Interviewer: What chemical problem does this site pose?

Designer: It mixes grease and charge. The target is an ArnR1-like winged-helix domain-containing protein, and its site sets F23, A33, A38, L65 and V69 among the charged K26, E29, E34, K37 and R68, with the aromatic Y28 in a loop. A binder has to cover the greasy patches without stranding the charges.

Interviewer: Here are the two chains, each numbered sequentially from its first residue.
Target: MDDETLRLQFGHLIRILPTLLEFEKKGYEPSLAEIVKASGVSEKTFFMGLKDRLIRAGLVKEETLSYRVKTLKLTEKGRRLAECLEKCRDVLGS
Starting nanobody: QVQLQESGGGLVQAGGSLRLSCAASEHNDSIVYTGWFRQAPGKEREFVAAISWRYGVTYYADSVKGRFTISRDNAKRTQYLQMSSLKPEDTAVYYCAATVRRRALLEPEEFDYWGQGTQVTVSS

Co-folded model of the target and the binder:
């Protein structure tokens, strides 16, 4: 387990990664702002560090959708973690 | 079949305001984005504003940011464009548009449904 992944907070991971997996399953390519809204993570938290930490941990990739619109895509590592976190979320009753 | 109808266009003095409305003829749960485009004489249709229907995320062209506000009323199946601080350069036919495509792409080619257009004329 790399140091970048260990520094990520569980509360952020359980909001962001399952949300990205749901978008992927729906065939939806959201903007970064839509990801923030859907996940419930604050805009400040997301843009002031969390996005970059997720990228550095190898969990997501940032991609350009169109002129001035970006998205995040799960990596294979990120997808596997998102699946685990979905199970964790089910246990917590949310 | 979704049909879009604009209203609220007209003639206004520079510095003035207008509110455009766009009503949908029926509910369509597949609509993902709605928005506004405009076309001035001799120019290509250009993006003005859009809103993500489920998440409420708004998007604006740089030329209108801070002056125009897009909003929606889900109960009335209506979207609005509040235009303030209007300039002669804002003169155009304004088109309401909607799409079922699940991608945050804001090009005219990505929109499936179009209104007839409403003329906005800003005099100096």
């Amino acid at each position: 387990m790399d140091d970048e992944t260990l520094r990520l907070q569980f509360g952020h991971l359980i909001r962001i990664l399952p949300t990205l997996l749901e978008f992927e399953k729906k065939g939806y390519e959201p903007s970064l702002a839509e990801i923030v809204k859907a996940s419930g993570v604050s805009e400040k938290t997301f843009f002031m560090g969390l996005k970059d930490r997720l990228i550095r941990a190898g969990l997501v990739k940032e991609e350009t959708l169109s002129y001035r619109v970006k998205t995040l895509k799960l990596t294979e590592k990120g997808r596997r973690l998102a699946e685990c976190l979905e199970k964790c979320r089910d246990v917590l009753g949310s | 079949q979704v049909q879009l109808q604009e209203s609220g266009g007209g003639l206004v003095q520079a510095g003035g305001s207008l509110r455009l409305s766009c009503a949908a003829s029926e509910h369509n749960d597949s609509i993902v984005y709605t928005g506004w485009f405009r076309q001035a004489p001799g120019k290509e249709r250009e993006f003005v504003a859009a809103i993500s229907w489920r998440y409420g995320v708004t998007y604006y062209a740089d030329s209108v940011k801070g002056r125009f506000t897009i909003s929606r009323d889900n109960a009335k199946r209506t979207q609005y464009l509040q235009m303030s601080s209007l300039k002669p350069e804002d003169t155009a036919v304004y088109y309401c548009a909607a799409t079922v495509r699940r991608r945050a792409l804001l090009e005219p080619e990505e929109f499936d449904y179009w209104g007839q257009g409403t003329q906005v004329t800003v005099s100096s």

Designer: Every verdict on binding here comes from a computed score of the interface, and the structures are predicted too; nothing is measured. In the starting model, the binder's CDR1 and CDR2 gather around the target's E34 and Y28, while CDR3 runs along E29, S31 and the strand residues L65, S66 and V69.

Interviewer: Start in CDR2. Suppose someone swaps in S52T. Is that an upgrade for binding?

Designer: No, it is a large predicted downgrade. S52 hydrogen-bonds to the target's E34 and packs against it. With T52 the model finds no trustworthy placement, so there are no new contacts to read. Threonine keeps the hydroxyl, so the extra bulk is the likelier problem. The baseline stays as it was.

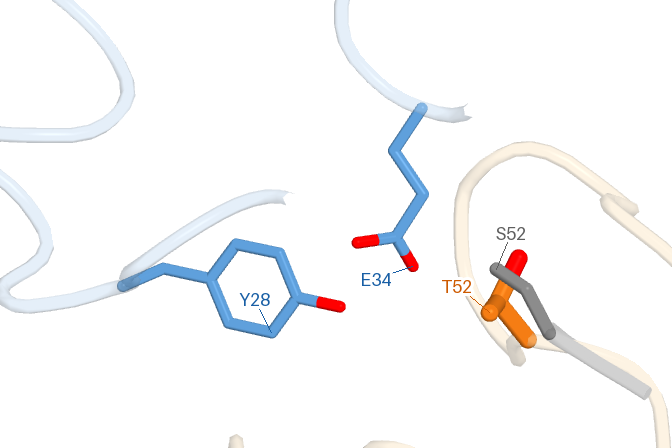
S52T in CDR2, with the old side chain in gray, the new one in orange and the target's Y28 and E34 in blue. Each close-up shows one of several predicted models, with close polar atoms joined by dashes; a bond that most other predictions lack is treated as absent in the text.

Interviewer: Next, a pair: V57R in CDR2 with A104K in CDR3. Is this variant worse at binding the target than the baseline?

Designer: Yes, much worse by prediction. V57 packs on the target's A33 and E34; A104 pairs backbone to backbone with E29 and packs on S31. The double mutant gives no reliable pose. Two long, charged side chains replacing small, greasy ones probably fit poorly, but the trial can't say which does the harm. Neither is kept.

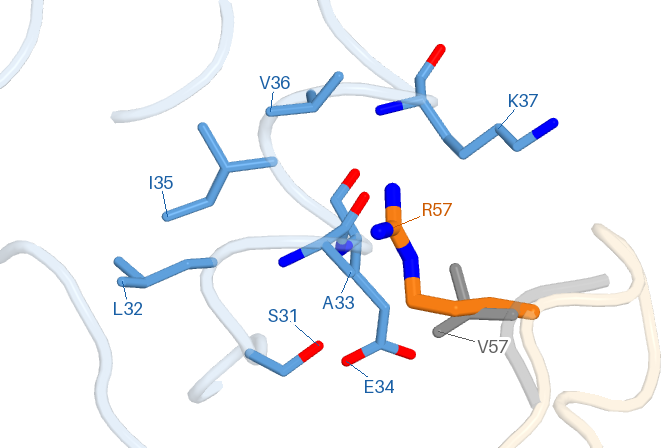
V57R laid onto the earlier design's pose, near the target's A33, E34 and K37.

Interviewer: True or false: V32F in CDR1, combined with A104K again, binds the target less tightly than the baseline does.

Designer: True, and the predicted loss is large. V32 packs on the target's Y28, and A104 has the E29 and S31 contacts just described. Again no dependable pose emerges. A104K is common to both failed pairs, which makes it a suspect, but V32F could also be at fault. The baseline is unchanged.

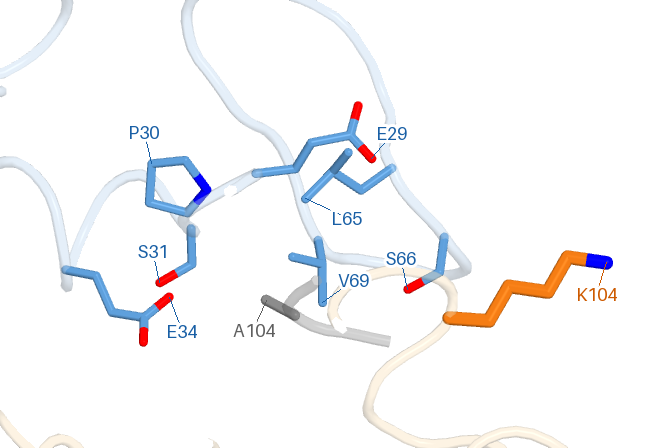
A104K laid onto the earlier design's pose, near the target's E29, S31, L65 and V69.

Interviewer: Now S52T returns, joined by R103N in CDR3. An upgrade?

Designer: No, a steep downgrade, as modelled. S52 has its E34 contacts, and R103 packs on the target's E29. The pose is lost once more. S52T alone already does that, so this trial says little about R103N, although asparagine does give up a positive charge beside an acidic residue. Both mutations are dropped.

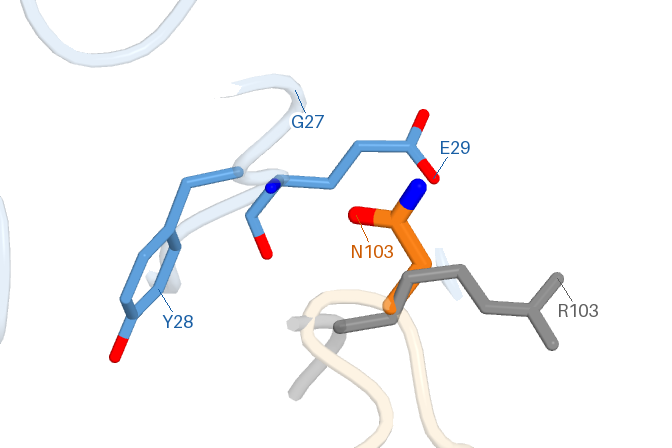
R103N laid onto the earlier design's pose, near the target's G27, Y28 and E29.

Interviewer: Over to CDR1 and Y33L. Is that variant worse than the baseline?

Designer: Yes, far worse in the predictions. Y33 hydrogen-bonds to the target's E34 and packs on it. Leucine can pack but cannot hydrogen-bond through its side chain, which probably leaves E34 poorly satisfied. No confident placement survives to show the new contacts. Y33 stays.

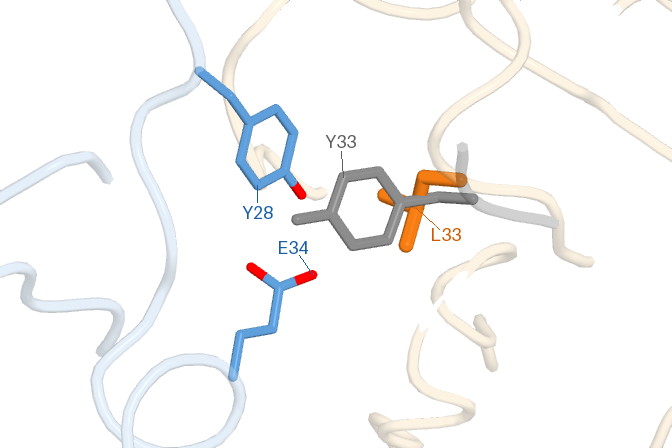
Y33L in CDR1, facing the target's Y28 and E34.

Interviewer: True or false: S52P in CDR2 plus R102H in CDR3 binds less tightly than the baseline.

Designer: True, by a wide predicted margin. S52 serves E34. R102 does more: its side chain hydrogen-bonds to the backbone of the target's K26 and packs on Y28, while its own backbone pairs with that of E29. With both changed, the model can't settle on a pose. Proline lacks serine's hydroxyl, a plausible cost, but the blame can't be divided here. The baseline holds.

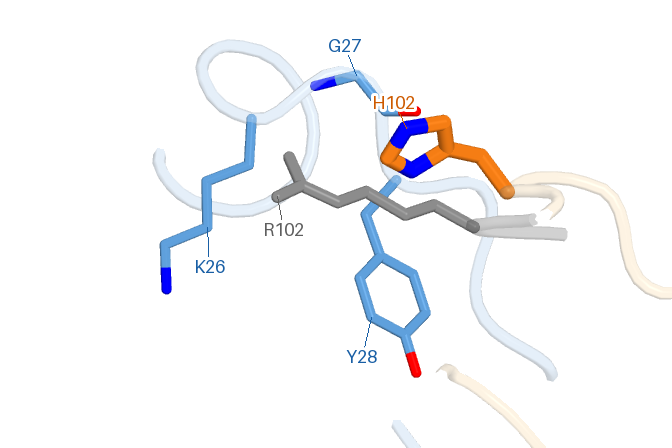
R102H laid onto the earlier design's pose, near the target's K26, G27 and Y28.

Interviewer: Suppose someone swaps in L106T, also in CDR3. An upgrade?

Designer: No, the model expects a severe downgrade. L106 packs on the target's V69, grease against grease. Threonine is smaller and more polar, so it likely covers that valine less well. The pose is too uncertain to show what T106 touches. L106 remains.

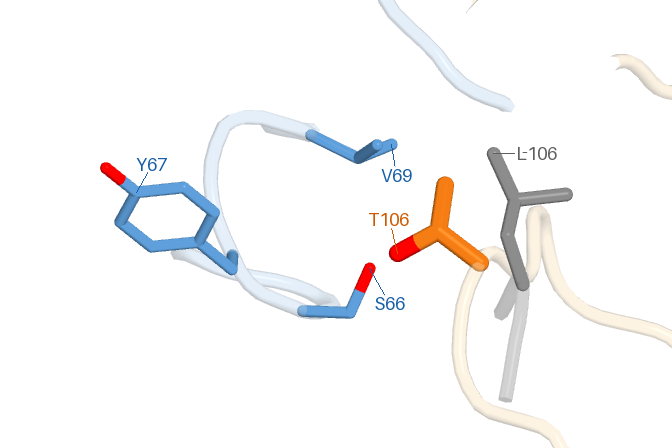
L106T in CDR3, beside the target's S66, Y67 and V69.

Interviewer: T34V in CDR1 sits away from the target. Is it worse than the baseline?

Designer: No, it is predicted to be better. Neither T34 nor V34 makes a steady contact with the target, and the one listed change is a loss: the binder's Y55 no longer packs on K37. The contacts therefore don't explain the gain. T34V is carried forward into a new baseline.

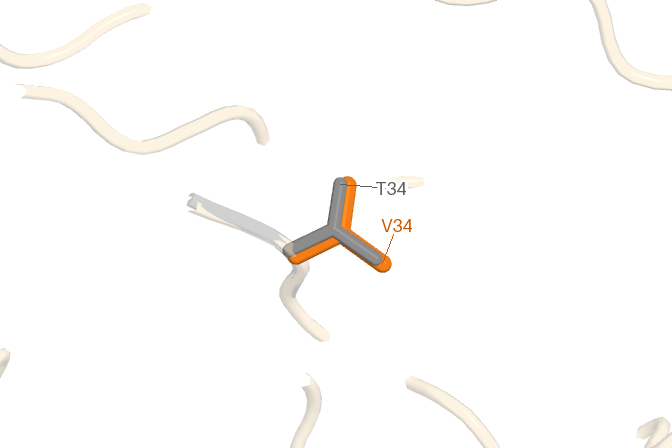
T34V in CDR1, with no target residue close enough to be drawn.

Interviewer: On that new baseline, true or false: Y55I in CDR2 with R103Y in CDR3 binds less tightly.

Designer: True, much less tightly, according to the model. Y55 packs on the target's F23, Y28, E34 and A38, and R103 on E29. The pair leaves no trustworthy pose. Isoleucine gives up a broad aromatic ring and tyrosine gives up a positive charge; either could matter, and nothing here separates them. Both are discarded.

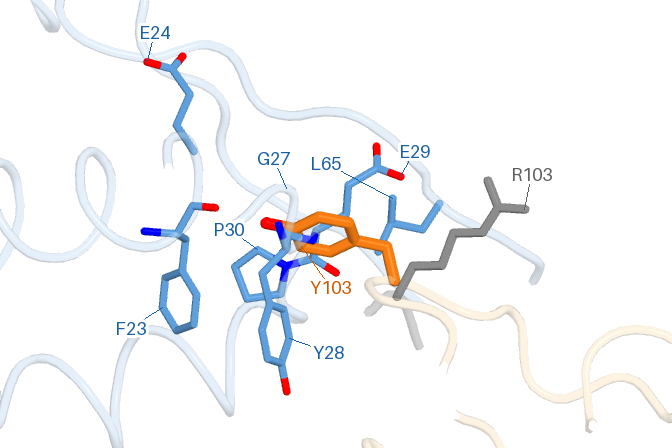
R103Y laid onto the earlier design's pose, near the target's Y28, E29 and L65.

Interviewer: Back to CDR1 with Y33M. An upgrade?

Designer: No, a large computed downgrade. Y33 still has its hydrogen bond to the target's E34 and its packing there. Methionine is long and flexible but, like leucine, lacks the hydroxyl, so the same explanation is reasonable. Again the pose is unreliable, and Y33 is retained.

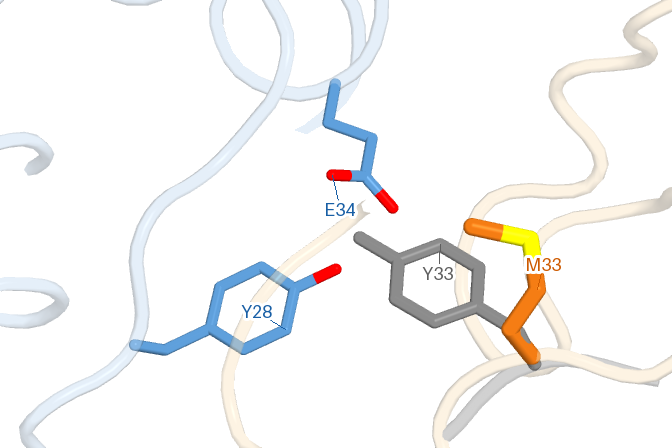
Y33M in CDR1, facing the target's Y28 and E34.

Interviewer: A104P puts a proline in CDR3. Is it worse than the baseline?

Designer: Yes, worse by prediction, though the pose survives. In this baseline A104 only grazes its neighbors. P104 packs on the target's S31, L65 and V69, yet the binder's Y55 lets go of Y28. Perhaps the bulkier residue gains contact locally at the expense of that aromatic packing. A104 stays.

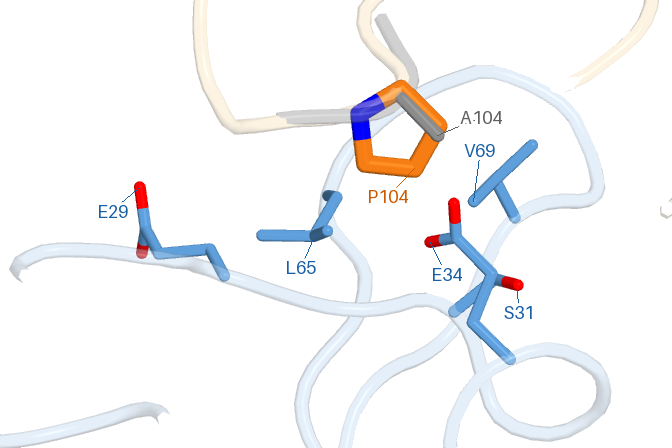
A104P in CDR3, near the target's E29, S31, E34, L65 and V69.

Interviewer: Another pair: W53V in CDR2 and D112N in CDR3. True or false: it binds less tightly than the baseline.

Designer: False; it is predicted to bind more tightly. None of the residues involved, old or new, holds a steady contact with the target. What changes is elsewhere: the binder's Y55 packs on K37 again. That may help, but the contacts don't show how these mutations bring it about, or which one matters. Both join T34V in the baseline.

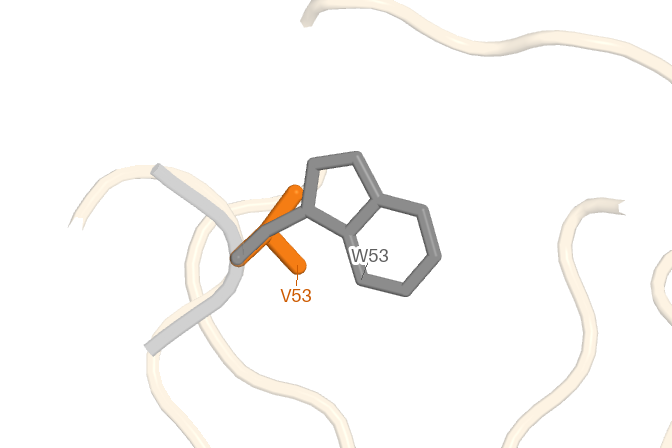
W53V in CDR2, with no target residue close enough to be drawn.

Interviewer: Suppose R54P is swapped into CDR2. An upgrade?

Designer: No, more of a wash, as computed. R54 sits near the target's K26, positive beside positive. P54 removes that clash of charge but merely brushes Y28. The repulsion is probably mild, or its relief is offset by something the contacts don't show. The baseline keeps R54.

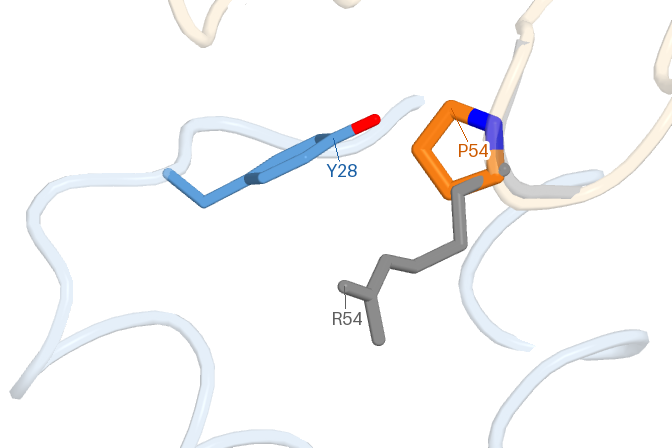
R54P in CDR2, near the target's Y28.

Interviewer: R102H now comes alone. Is it worse than the baseline?

Designer: Yes, far worse in the model, and this time the contacts can be read. H102 still packs on the target's Y28 and keeps the backbone pairing with E29. What disappears is the side chain's hydrogen bond to the backbone of K26. That loss is the likeliest reason, so R102 stays.

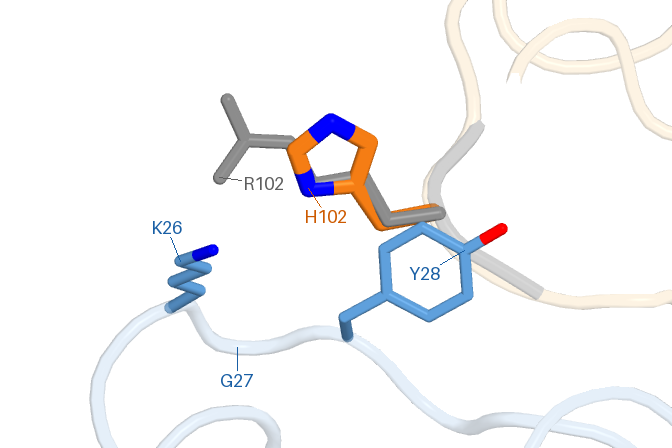
R102H in CDR3, near the target's K26, G27 and Y28.

Interviewer: True or false: Y55R in CDR2 binds less tightly than the baseline.

Designer: True, with a large predicted drop. Y55 packs on five target residues: F23, Y28, E34, K37 and A38. Arginine trades the aromatic ring for a positive charge, probably a poor match for the greasy part of that pocket and for K37. No firm pose results, and Y55 is kept.

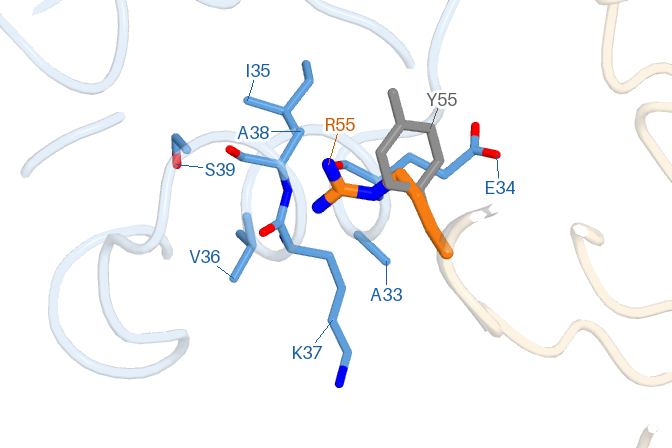
Y55R laid onto the earlier design's pose, near the target's A33, E34, K37 and A38.

Interviewer: Y33F changes very little in CDR1. Would it be an upgrade?

Designer: No, the prediction is a heavy downgrade. F33 still packs on the target's E34, but the hydrogen bond is gone, and the binder's Y55 also loses Y28. Since phenylalanine keeps the ring, the missing hydroxyl is the likely cause. Y33 stays.

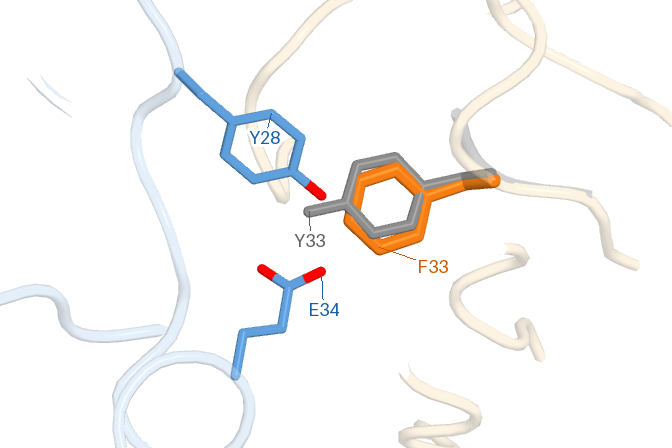
Y33F in CDR1, facing the target's Y28 and E34.

Interviewer: And D29S, in CDR1 as well: worse than the baseline?

Designer: No, it is equivalent by prediction. Neither the binder's D29 nor S29 has a steady contact with the target, which fits the lack of effect. The baseline keeps D29.

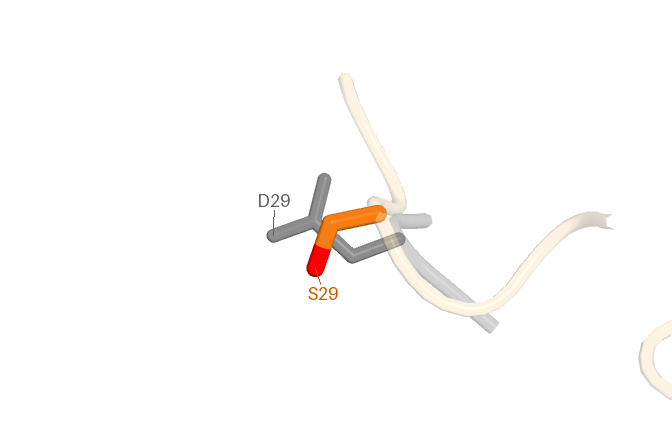
D29S in CDR1, with no target residue close enough to be drawn.

Interviewer: So which design stands as the overall best?

Designer: The one carrying T34V, W53V and D112N, predicted to be far better than the start. Whether it really binds is unknown.
Best design: QVQLQESGGGLVQAGGSLRLSCAASEHNDSIVYVGWFRQAPGKEREFVAAISVRYGVTYYADSVKGRFTISRDNAKRTQYLQMSSLKPEDTAVYYCAATVRRRALLEPEEFNYWGQGTQVTVSS

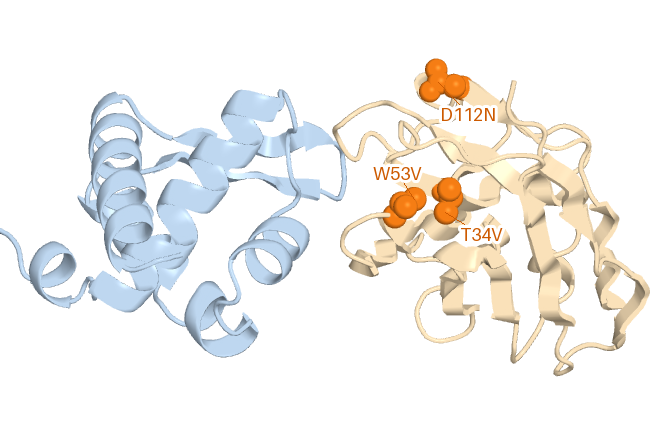
The whole final complex, target in pale blue and binder in pale orange, with the side chains that differ from the start as orange spheres.

Interviewer: What does this target want from a binder?

Designer: The predictions favor a tyrosine at 33, hydrogen-bonding to the target's E34: leucine, methionine and even phenylalanine all fall far behind. They favor a small serine at 52 for the same glutamate, since adding just a methyl group is costly. At 55 they favor a broad aromatic over Y28, F23 and K37; arginine fails there alone, isoleucine only in a pair. At 102 they want arginine, reaching the backbone of K26.

The support is thinner elsewhere. A positive residue at 103 suits E29, and the final model shows a salt bridge there, but its replacements were only tried alongside other mutations. A small residue at 104 looks safest: proline is worse, and lysine appears only in failed pairs. Small, greasy valines at 32 and 57 are sensible but never tested singly. Leucine at 106 mattered in the starting design, though the final model lists no steady contact for it.

Avoid losing hydroxyls that face E34, or adding bulk or charge where the fit is close. And don't ignore residues away from the interface: the predicted gains all come from there, for reasons the contacts don't reveal.